Researcher: The target is a response regulatory domain-containing protein from unclassified Betaproteobacteria: MATNILVVDDNPDLGLTLKLALELEGYAAEIATTGTEALARQRQNPAHVVITDIFMPDSDGFELIGTVKREFPATRIIVMSGGGQKLKRDYLSSAELMGVDATLQKPFEIGDLLKVLKSF

The starting binder is a nanobody: EVQLVESGGGLVQPGGSLRLSCVGSGRISDFLITGWYRQAPGQEPEFLARILYNGETDYADSVKGRFTISRDLAKSTVYLQMDYLKPEDTAVYYCNAWSLRNIQEAWGQGTQVTVSS

With each chain numbered sequentially, rather than by an antibody scheme, where do they meet?

Modeller: Along a helical stretch of the target from Asp13 to Leu24, and at its neighbouring Pro107 to Ile110 segment. Binder Arg50 forms a salt bridge with target Asp13, Tyr37 hydrogen-bonds to it, and Trp98 rests against target Asp13, Leu14 and Thr17. All structures and outcomes here are computed, with no experimental confirmation.

Researcher: Binder Asn102, in CDR3, only grazes target Phe108 and Glu109. How does the p.Asn102Tyr candidate bind compared with the start?

Modeller: About equally well, by prediction. Its placement is uncertain, so I cannot say what the tyrosine touches. The starting sequence remains the working design.

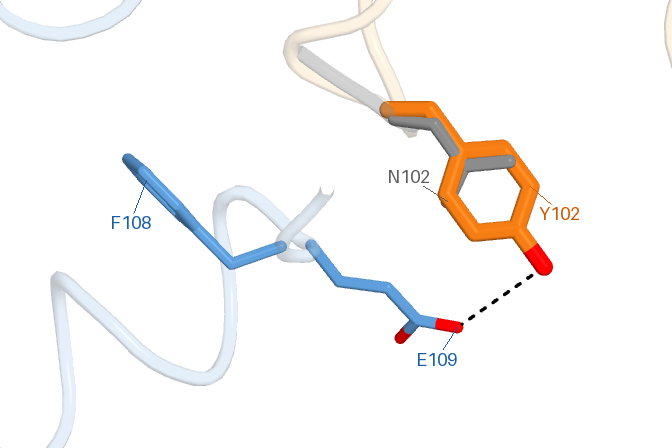
The p.Asn102Tyr substitution beside target Phe108 and Glu109, with the old side chain gray, the new one orange and target residues blue. Each close-up shows one of several predicted models, with close polar atoms joined by dashes; only those that persist from model to model count as bonds in the text.

Researcher: Suppose p.Ile28Leu, p.Ile33Phe and p.Ile103Leu are present together. In CDR1, Ile28 has no steady contact and Ile33 meets target Leu16, Thr17 and Leu20. In CDR3, Ile103 meets target Leu18, Phe108 and Ile110, with a backbone hydrogen bond to Phe108. Is this a poorer binder?

Modeller: No, it is predicted to be better, and becomes the working design. Phe33 additionally reaches target Asp13, while Leu103 lies against Thr17, Phe108 and Ile110 without that hydrogen bond. Leu28 has no steady partner. Binder Arg50 gains target Leu16 and Leu100 gains Ala21, though Tyr53 loses Leu20. Packing may be better overall, but this candidate cannot apportion the credit.

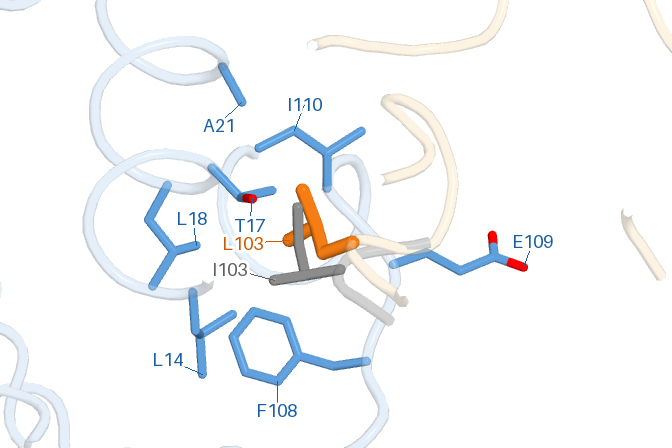
The p.Ile103Leu substitution among target Thr17, Leu18, Phe108 and Ile110.

Researcher: In CDR3, Leu100 touches target Ala21, Asn102 brushes Phe108 and Glu109, and Gln104 rests on Pro107. How do p.Leu100Ile, p.Asn102His and p.Gln104Leu together alter the interaction?

Modeller: The predicted interaction is greatly diminished. No reliable arrangement emerges, so the contacts offer no explanation, and no single substitution can be blamed.

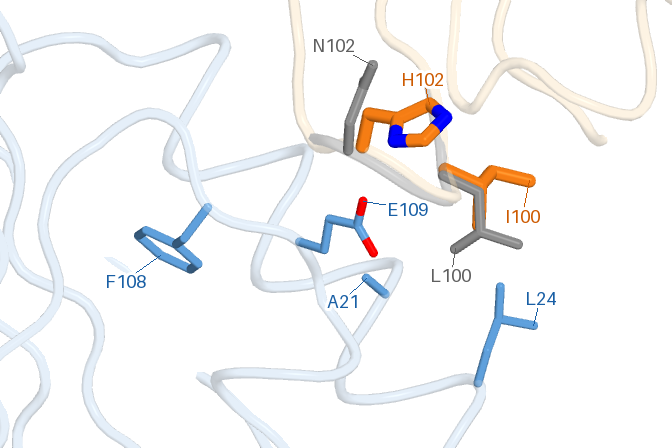
The p.Leu100Ile and p.Asn102His substitutions near target Ala21, Leu24, Phe108 and Glu109.

Researcher: Binder Leu103 sits against target Thr17, Phe108 and Ile110. Imagine changing only that, with p.Leu103Arg. How does affinity compare?

Modeller: Expected affinity is far lower, and the binder's position becomes uncertain. A long, charged side chain probably suits this largely hydrophobic patch badly, since burying a charge means stripping away its water.

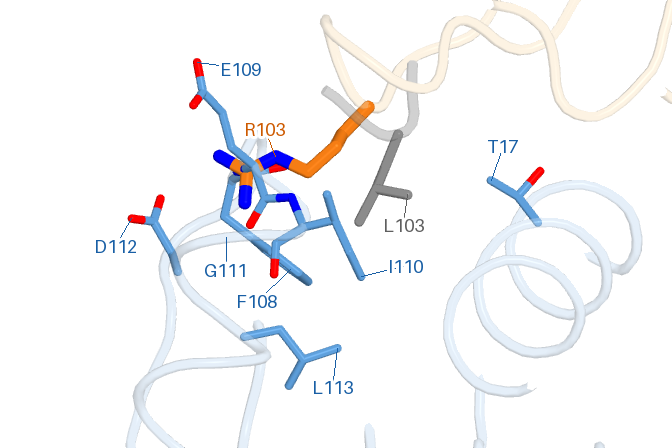
The p.Leu103Arg variant overlaid on the working design's pose, near target Thr17, Phe108 and Ile110.

Researcher: Arg101 in CDR3 makes a backbone hydrogen bond with target Ile110. Up, down or flat after p.Arg101Glu?

Modeller: Predicted binding goes up, and this becomes the working design. The backbone bond persists, and binder Leu100 now also reaches target Leu24. Glu101 lies near target Glu109, however, and like charges should repel. The added packing may help, but the contacts do not fully explain the gain.

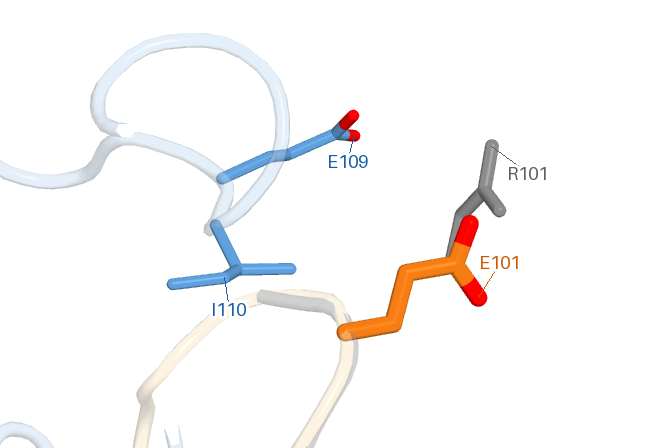
The p.Arg101Glu substitution beside target Glu109 and Ile110.

Researcher: Phe31 in CDR1 has no steady contact with the target. How does p.Phe31Tyr alter recognition?

Modeller: Modelled recognition worsens. Tyr31 has no steady contact either, but binder Gln104 leaves target Pro107, Glu101 moves away from Glu109, and Glu105 approaches the similarly charged Asp13. Any effect of the added hydroxyl seems indirect, perhaps through loop positioning.

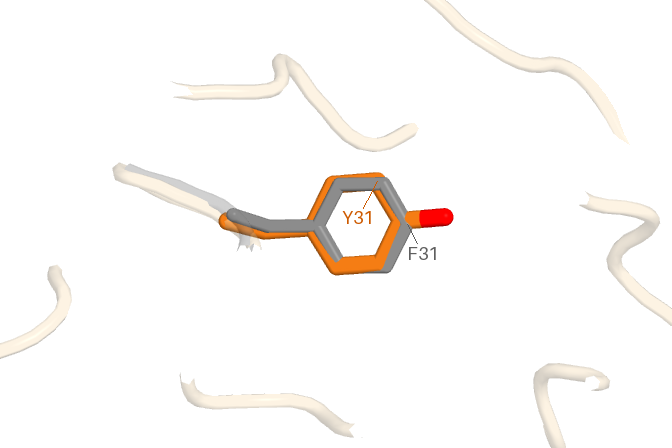
The p.Phe31Tyr substitution, with no target residue close enough to draw.

Researcher: Binder Phe33 covers target Asp13, Leu16, Thr17 and Leu20; Tyr53 in CDR2 meets Leu20 and Leu24; and Glu101 bonds to Ile110's backbone. How does a candidate with p.Phe33Ile, p.Tyr53Ile and p.Glu101Lys bind?

Modeller: Far more weakly than the working design, by prediction, with no trustworthy placement. It removes aromatic rings and reverses a charge at once, and those effects cannot be separated here.

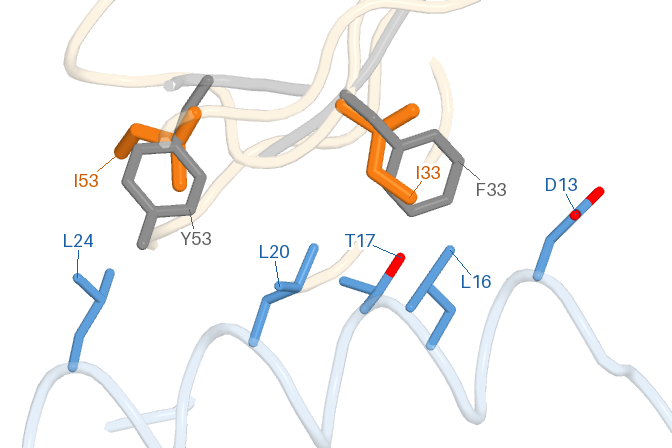
The p.Phe33Ile and p.Tyr53Ile substitutions facing target Asp13, Leu16, Thr17, Leu20 and Leu24.

Researcher: Suppose we combine p.Leu32Ala, p.Leu100Val and p.Leu103Gln. Leu32 in CDR1 touches target Thr17, Leu20 and Ala21; Leu100 touches Ala21 and Leu24; and Leu103 touches Thr17, Phe108 and Ile110. A poorer binder?

Modeller: Yes, a much poorer one in the prediction, and it sits differently. Ala32 gives up target Ala21, Val100 gives up Leu24, and Gln103 meets Thr17 and Leu18 but leaves Phe108 and Ile110. Binder Phe33 also loses Thr17. Reduced hydrophobic contact is a plausible cause, though the substitutions need not all be harmful.

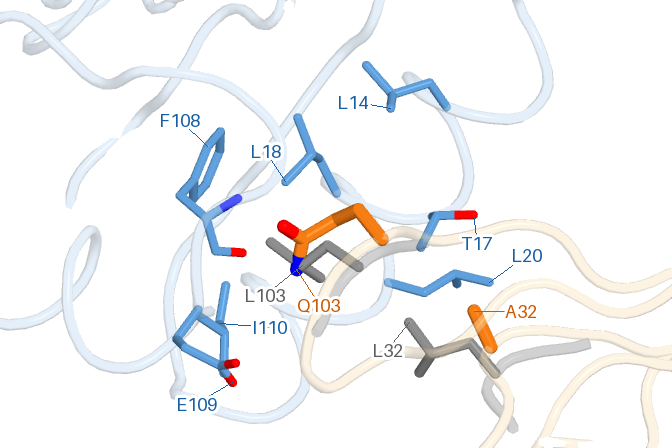
The p.Leu103Gln and p.Leu32Ala substitutions near target Thr17, Leu18, Leu20, Phe108 and Ile110.

Researcher: How does p.Leu103Ile alone alter the interaction? It restores the original residue where leucine meets target Thr17, Phe108 and Ile110.

Modeller: The computed interaction is diminished, so leucine stays. Ile103 keeps those partners and adds target Leu18, but binder Leu100 loses Leu24 and Glu105 nears Asp13. Isoleucine branches closer to the backbone, which may seat CDR3 less well. Touching more residues does not guarantee a better fit.

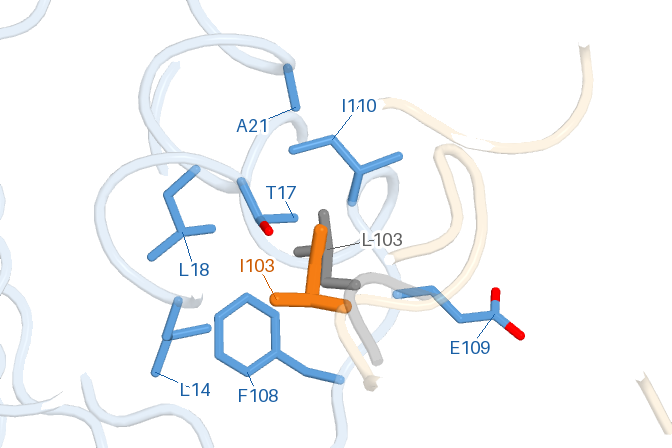
The p.Leu103Ile substitution among target Thr17, Leu18, Phe108 and Ile110.

Researcher: Imagine p.Leu32Ala by itself, where binder Leu32 lies against target Thr17, Leu20 and Ala21. How does affinity compare?

Modeller: Predicted affinity is much higher, making this the working design. Ala32 retains target Thr17 and Leu20, binder Leu100 gains Leu20, and Leu103 loses Thr17. The smaller side chain may leave Leu100 room to settle against the helix. The earlier combination's loss therefore probably arose at positions 100 or 103, or from how the substitutions interact.

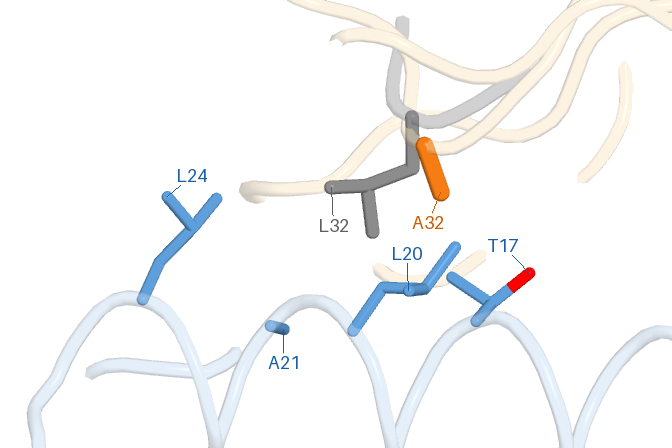
The p.Leu32Ala substitution facing target Thr17, Leu20, Ala21 and Leu24.

Researcher: Leu52 in CDR2 rests on target Leu20. Up, down or flat after p.Leu52Phe?

Modeller: Flat, as modelled, so the working design stands. Phe52 reaches target Leu16 as well as Leu20, but binder Arg50 loses Leu16. One contact may simply replace another.

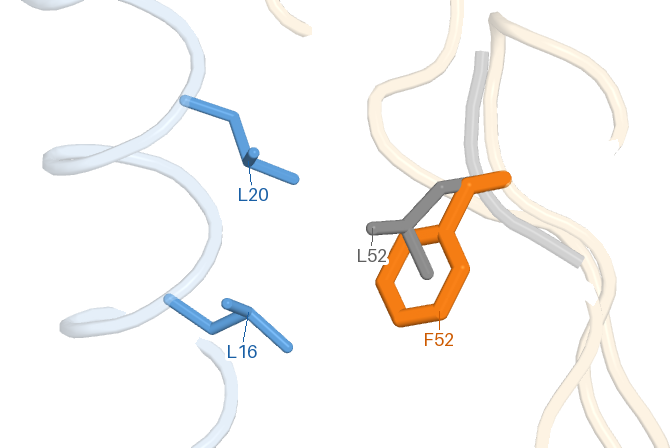
The p.Leu52Phe substitution beside target Leu16 and Leu20.

Researcher: In the working design, Phe33 now lies against target Asp13 and Leu16. How does p.Phe33Lys alter recognition?

Modeller: Predicted recognition worsens sharply. Lys33 keeps both partners and forms a salt bridge with target Asp13, but binder Tyr37 loses its hydrogen bond to Asp13 and Arg50 loses Leu16. The new charge may disturb an aspartate that already has partners, while replacing the ring's packing poorly.

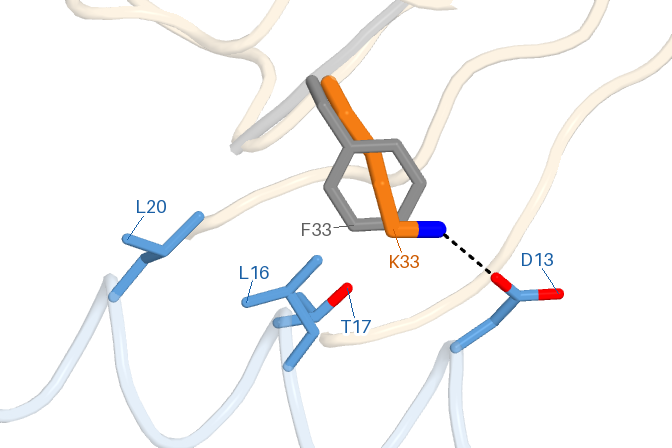
The p.Phe33Lys substitution near target Asp13, Leu16, Thr17 and Leu20.

Researcher: Take that same binder ring against target Asp13 and Leu16. How does the p.Phe33Ile candidate bind?

Modeller: More weakly, the prediction says. Ile33 touches the same residues, yet binder Arg50 again loses target Leu16. Both replacements share that loss, suggesting the ring helps organise the packing around it. Hydrophobicity alone seems insufficient.

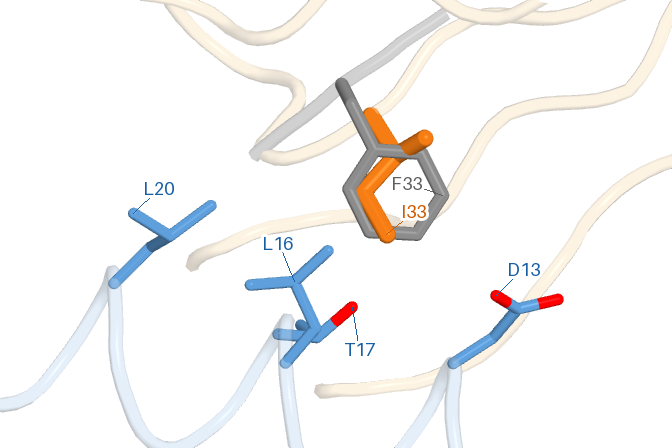
The p.Phe33Ile substitution near target Asp13, Leu16, Thr17 and Leu20.

Researcher: Binder Leu100 spans target Leu20, Ala21 and Leu24. Suppose p.Leu100Lys is present. Is the binder poorer?

Modeller: Yes, it is expected to be poorer. Lys100 keeps only target Leu24. A flexible chain with a charged tip probably covers this nonpolar face less well than leucine does.

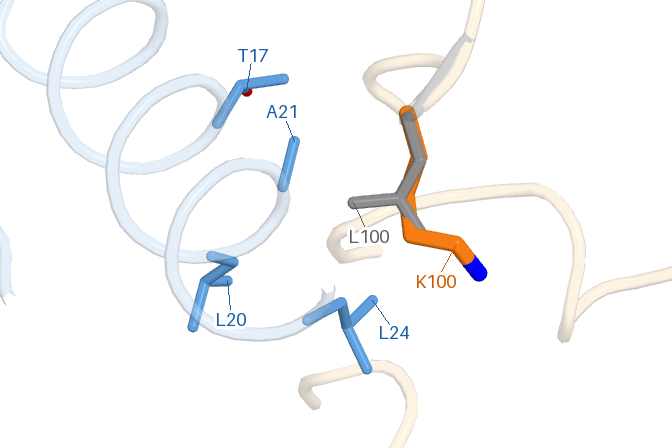
The p.Leu100Lys substitution facing target Thr17, Leu20, Ala21 and Leu24.

Researcher: How does p.Leu52Val alter the interaction, given that binder Leu52 touches target Leu20?

Modeller: It leaves the predicted interaction essentially unaltered, and is not carried forward. Val52 still reaches target Leu20. With valine, leucine and phenylalanine all comparable, this position appears tolerant of different hydrophobic sizes.

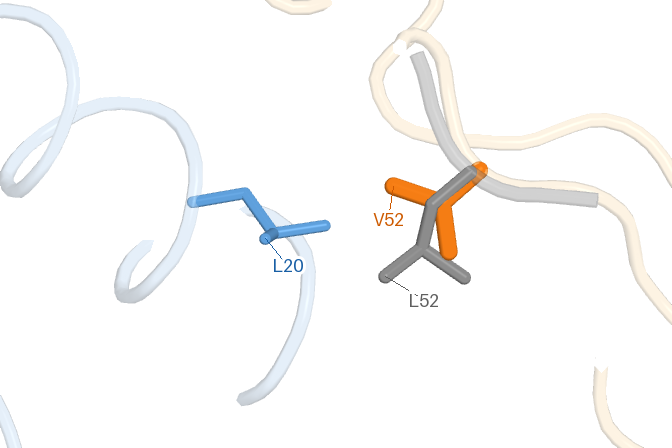
The p.Leu52Val substitution beside target Leu20.

Researcher: Imagine p.Ala32Ser, p.Tyr53Phe and p.Glu101Asp together. Ala32 touches target Thr17 and Leu20, Tyr53 touches Leu20 and Leu24, and Glu101 bonds to Ile110's backbone near Glu109. How does affinity compare?

Modeller: Computed affinity is far lower. Ser32 hydrogen-bonds to target Thr17 but loses Leu20. Phe53 keeps its partners, and Asp101 keeps the backbone bond while no longer lying near Glu109. Binder Leu103 regains target Thr17, and Glu105 approaches Asp13. Trading nonpolar contact for a polar one may be costly, but none of these conservative substitutions can be singled out.

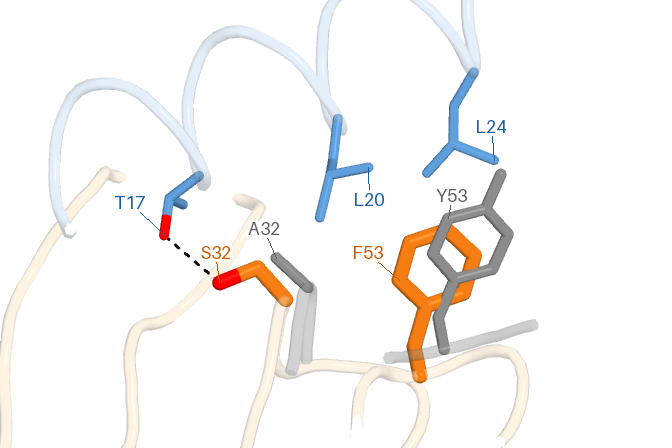
The p.Ala32Ser and p.Tyr53Phe substitutions near target Thr17, Leu20 and Leu24.

Researcher: Binder Ala32 and Tyr53 have those same partners, and Leu103 now meets target Leu18, Phe108 and Ile110. Up, down or flat after p.Ala32Gln, p.Tyr53Asn and p.Leu103Val?

Modeller: Steeply down in the prediction, with no dependable structure to inspect. Crowding at 32, polarity at 53 and shorter reach at 103 are all possible causes, and none is isolated.

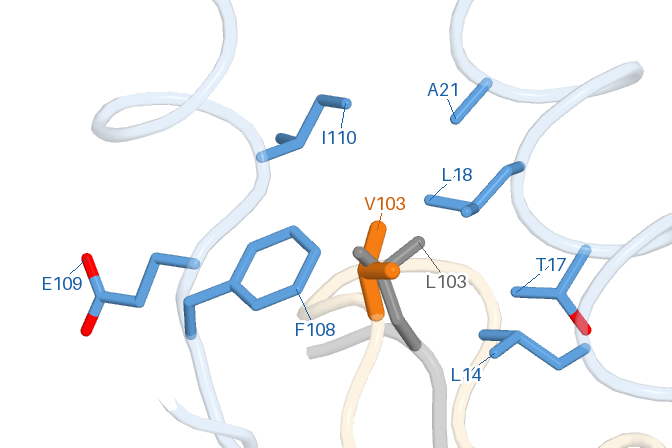
The p.Leu103Val substitution among target Thr17, Leu18, Phe108 and Ile110.

Researcher: Binder Asn102 only skims target Phe108 and Glu109. How does p.Asn102Leu alter recognition?

Modeller: Modelled recognition is about unchanged, so asparagine stays. Leu102 lies against target Glu109, but a nonpolar side chain probably gains little beside a charged one. Like the tyrosine result, this suggests a peripheral position.

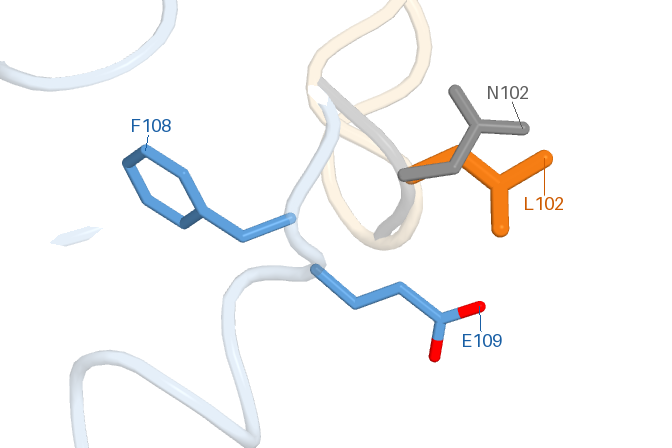
The p.Asn102Leu substitution beside target Phe108 and Glu109.

Researcher: Which design comes out best overall?

Modeller: The one carrying p.Ile28Leu, p.Leu32Ala, p.Ile33Phe, p.Arg101Glu and p.Ile103Leu. It is predicted to bind far better than the start, with a confidently modelled interface.

Its sequence is: EVQLVESGGGLVQPGGSLRLSCVGSGRLSDFAFTGWYRQAPGQEPEFLARILYNGETDYADSVKGRFTISRDLAKSTVYLQMDYLKPEDTAVYYCNAWSLENLQEAWGQGTQVTVSS

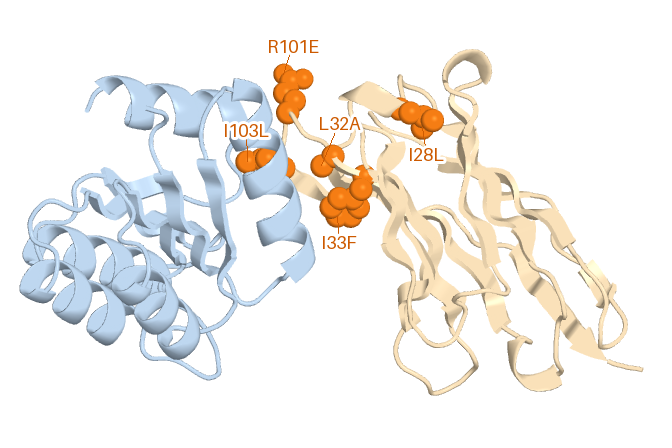
The whole final complex, with the target pale blue, the binder pale orange and side chains that differ from the start as orange spheres.

Researcher: What does this target want from a binder?

Modeller: The predictions favor well-fitted hydrophobic coverage of its helix. That means a small alanine at binder position 32 against target Thr17 and Leu20, phenylalanine at 33 against Asp13 and Leu16, and leucine at 100 across Leu20, Ala21 and Leu24. Leucine at 103 links target Leu18 to Phe108 and Ile110. Glutamate is preferred over arginine at 101, whose backbone bonds to Ile110.

Binder Tyr37, Arg50 and Trp98 surround target Asp13, and Tyr53 covers Leu20 and Leu24, although none is varied alone. Positions 52 and 102 look permissive, and the contribution of Leu28 is unknown.

The predictions argue against positive charges at binder positions 33, 100 and 103, isoleucine at 33 or 103, leucine's bulk at 32, and tyrosine at 31. They favor preserving the surrounding fit over adding a salt bridge or contact at its expense.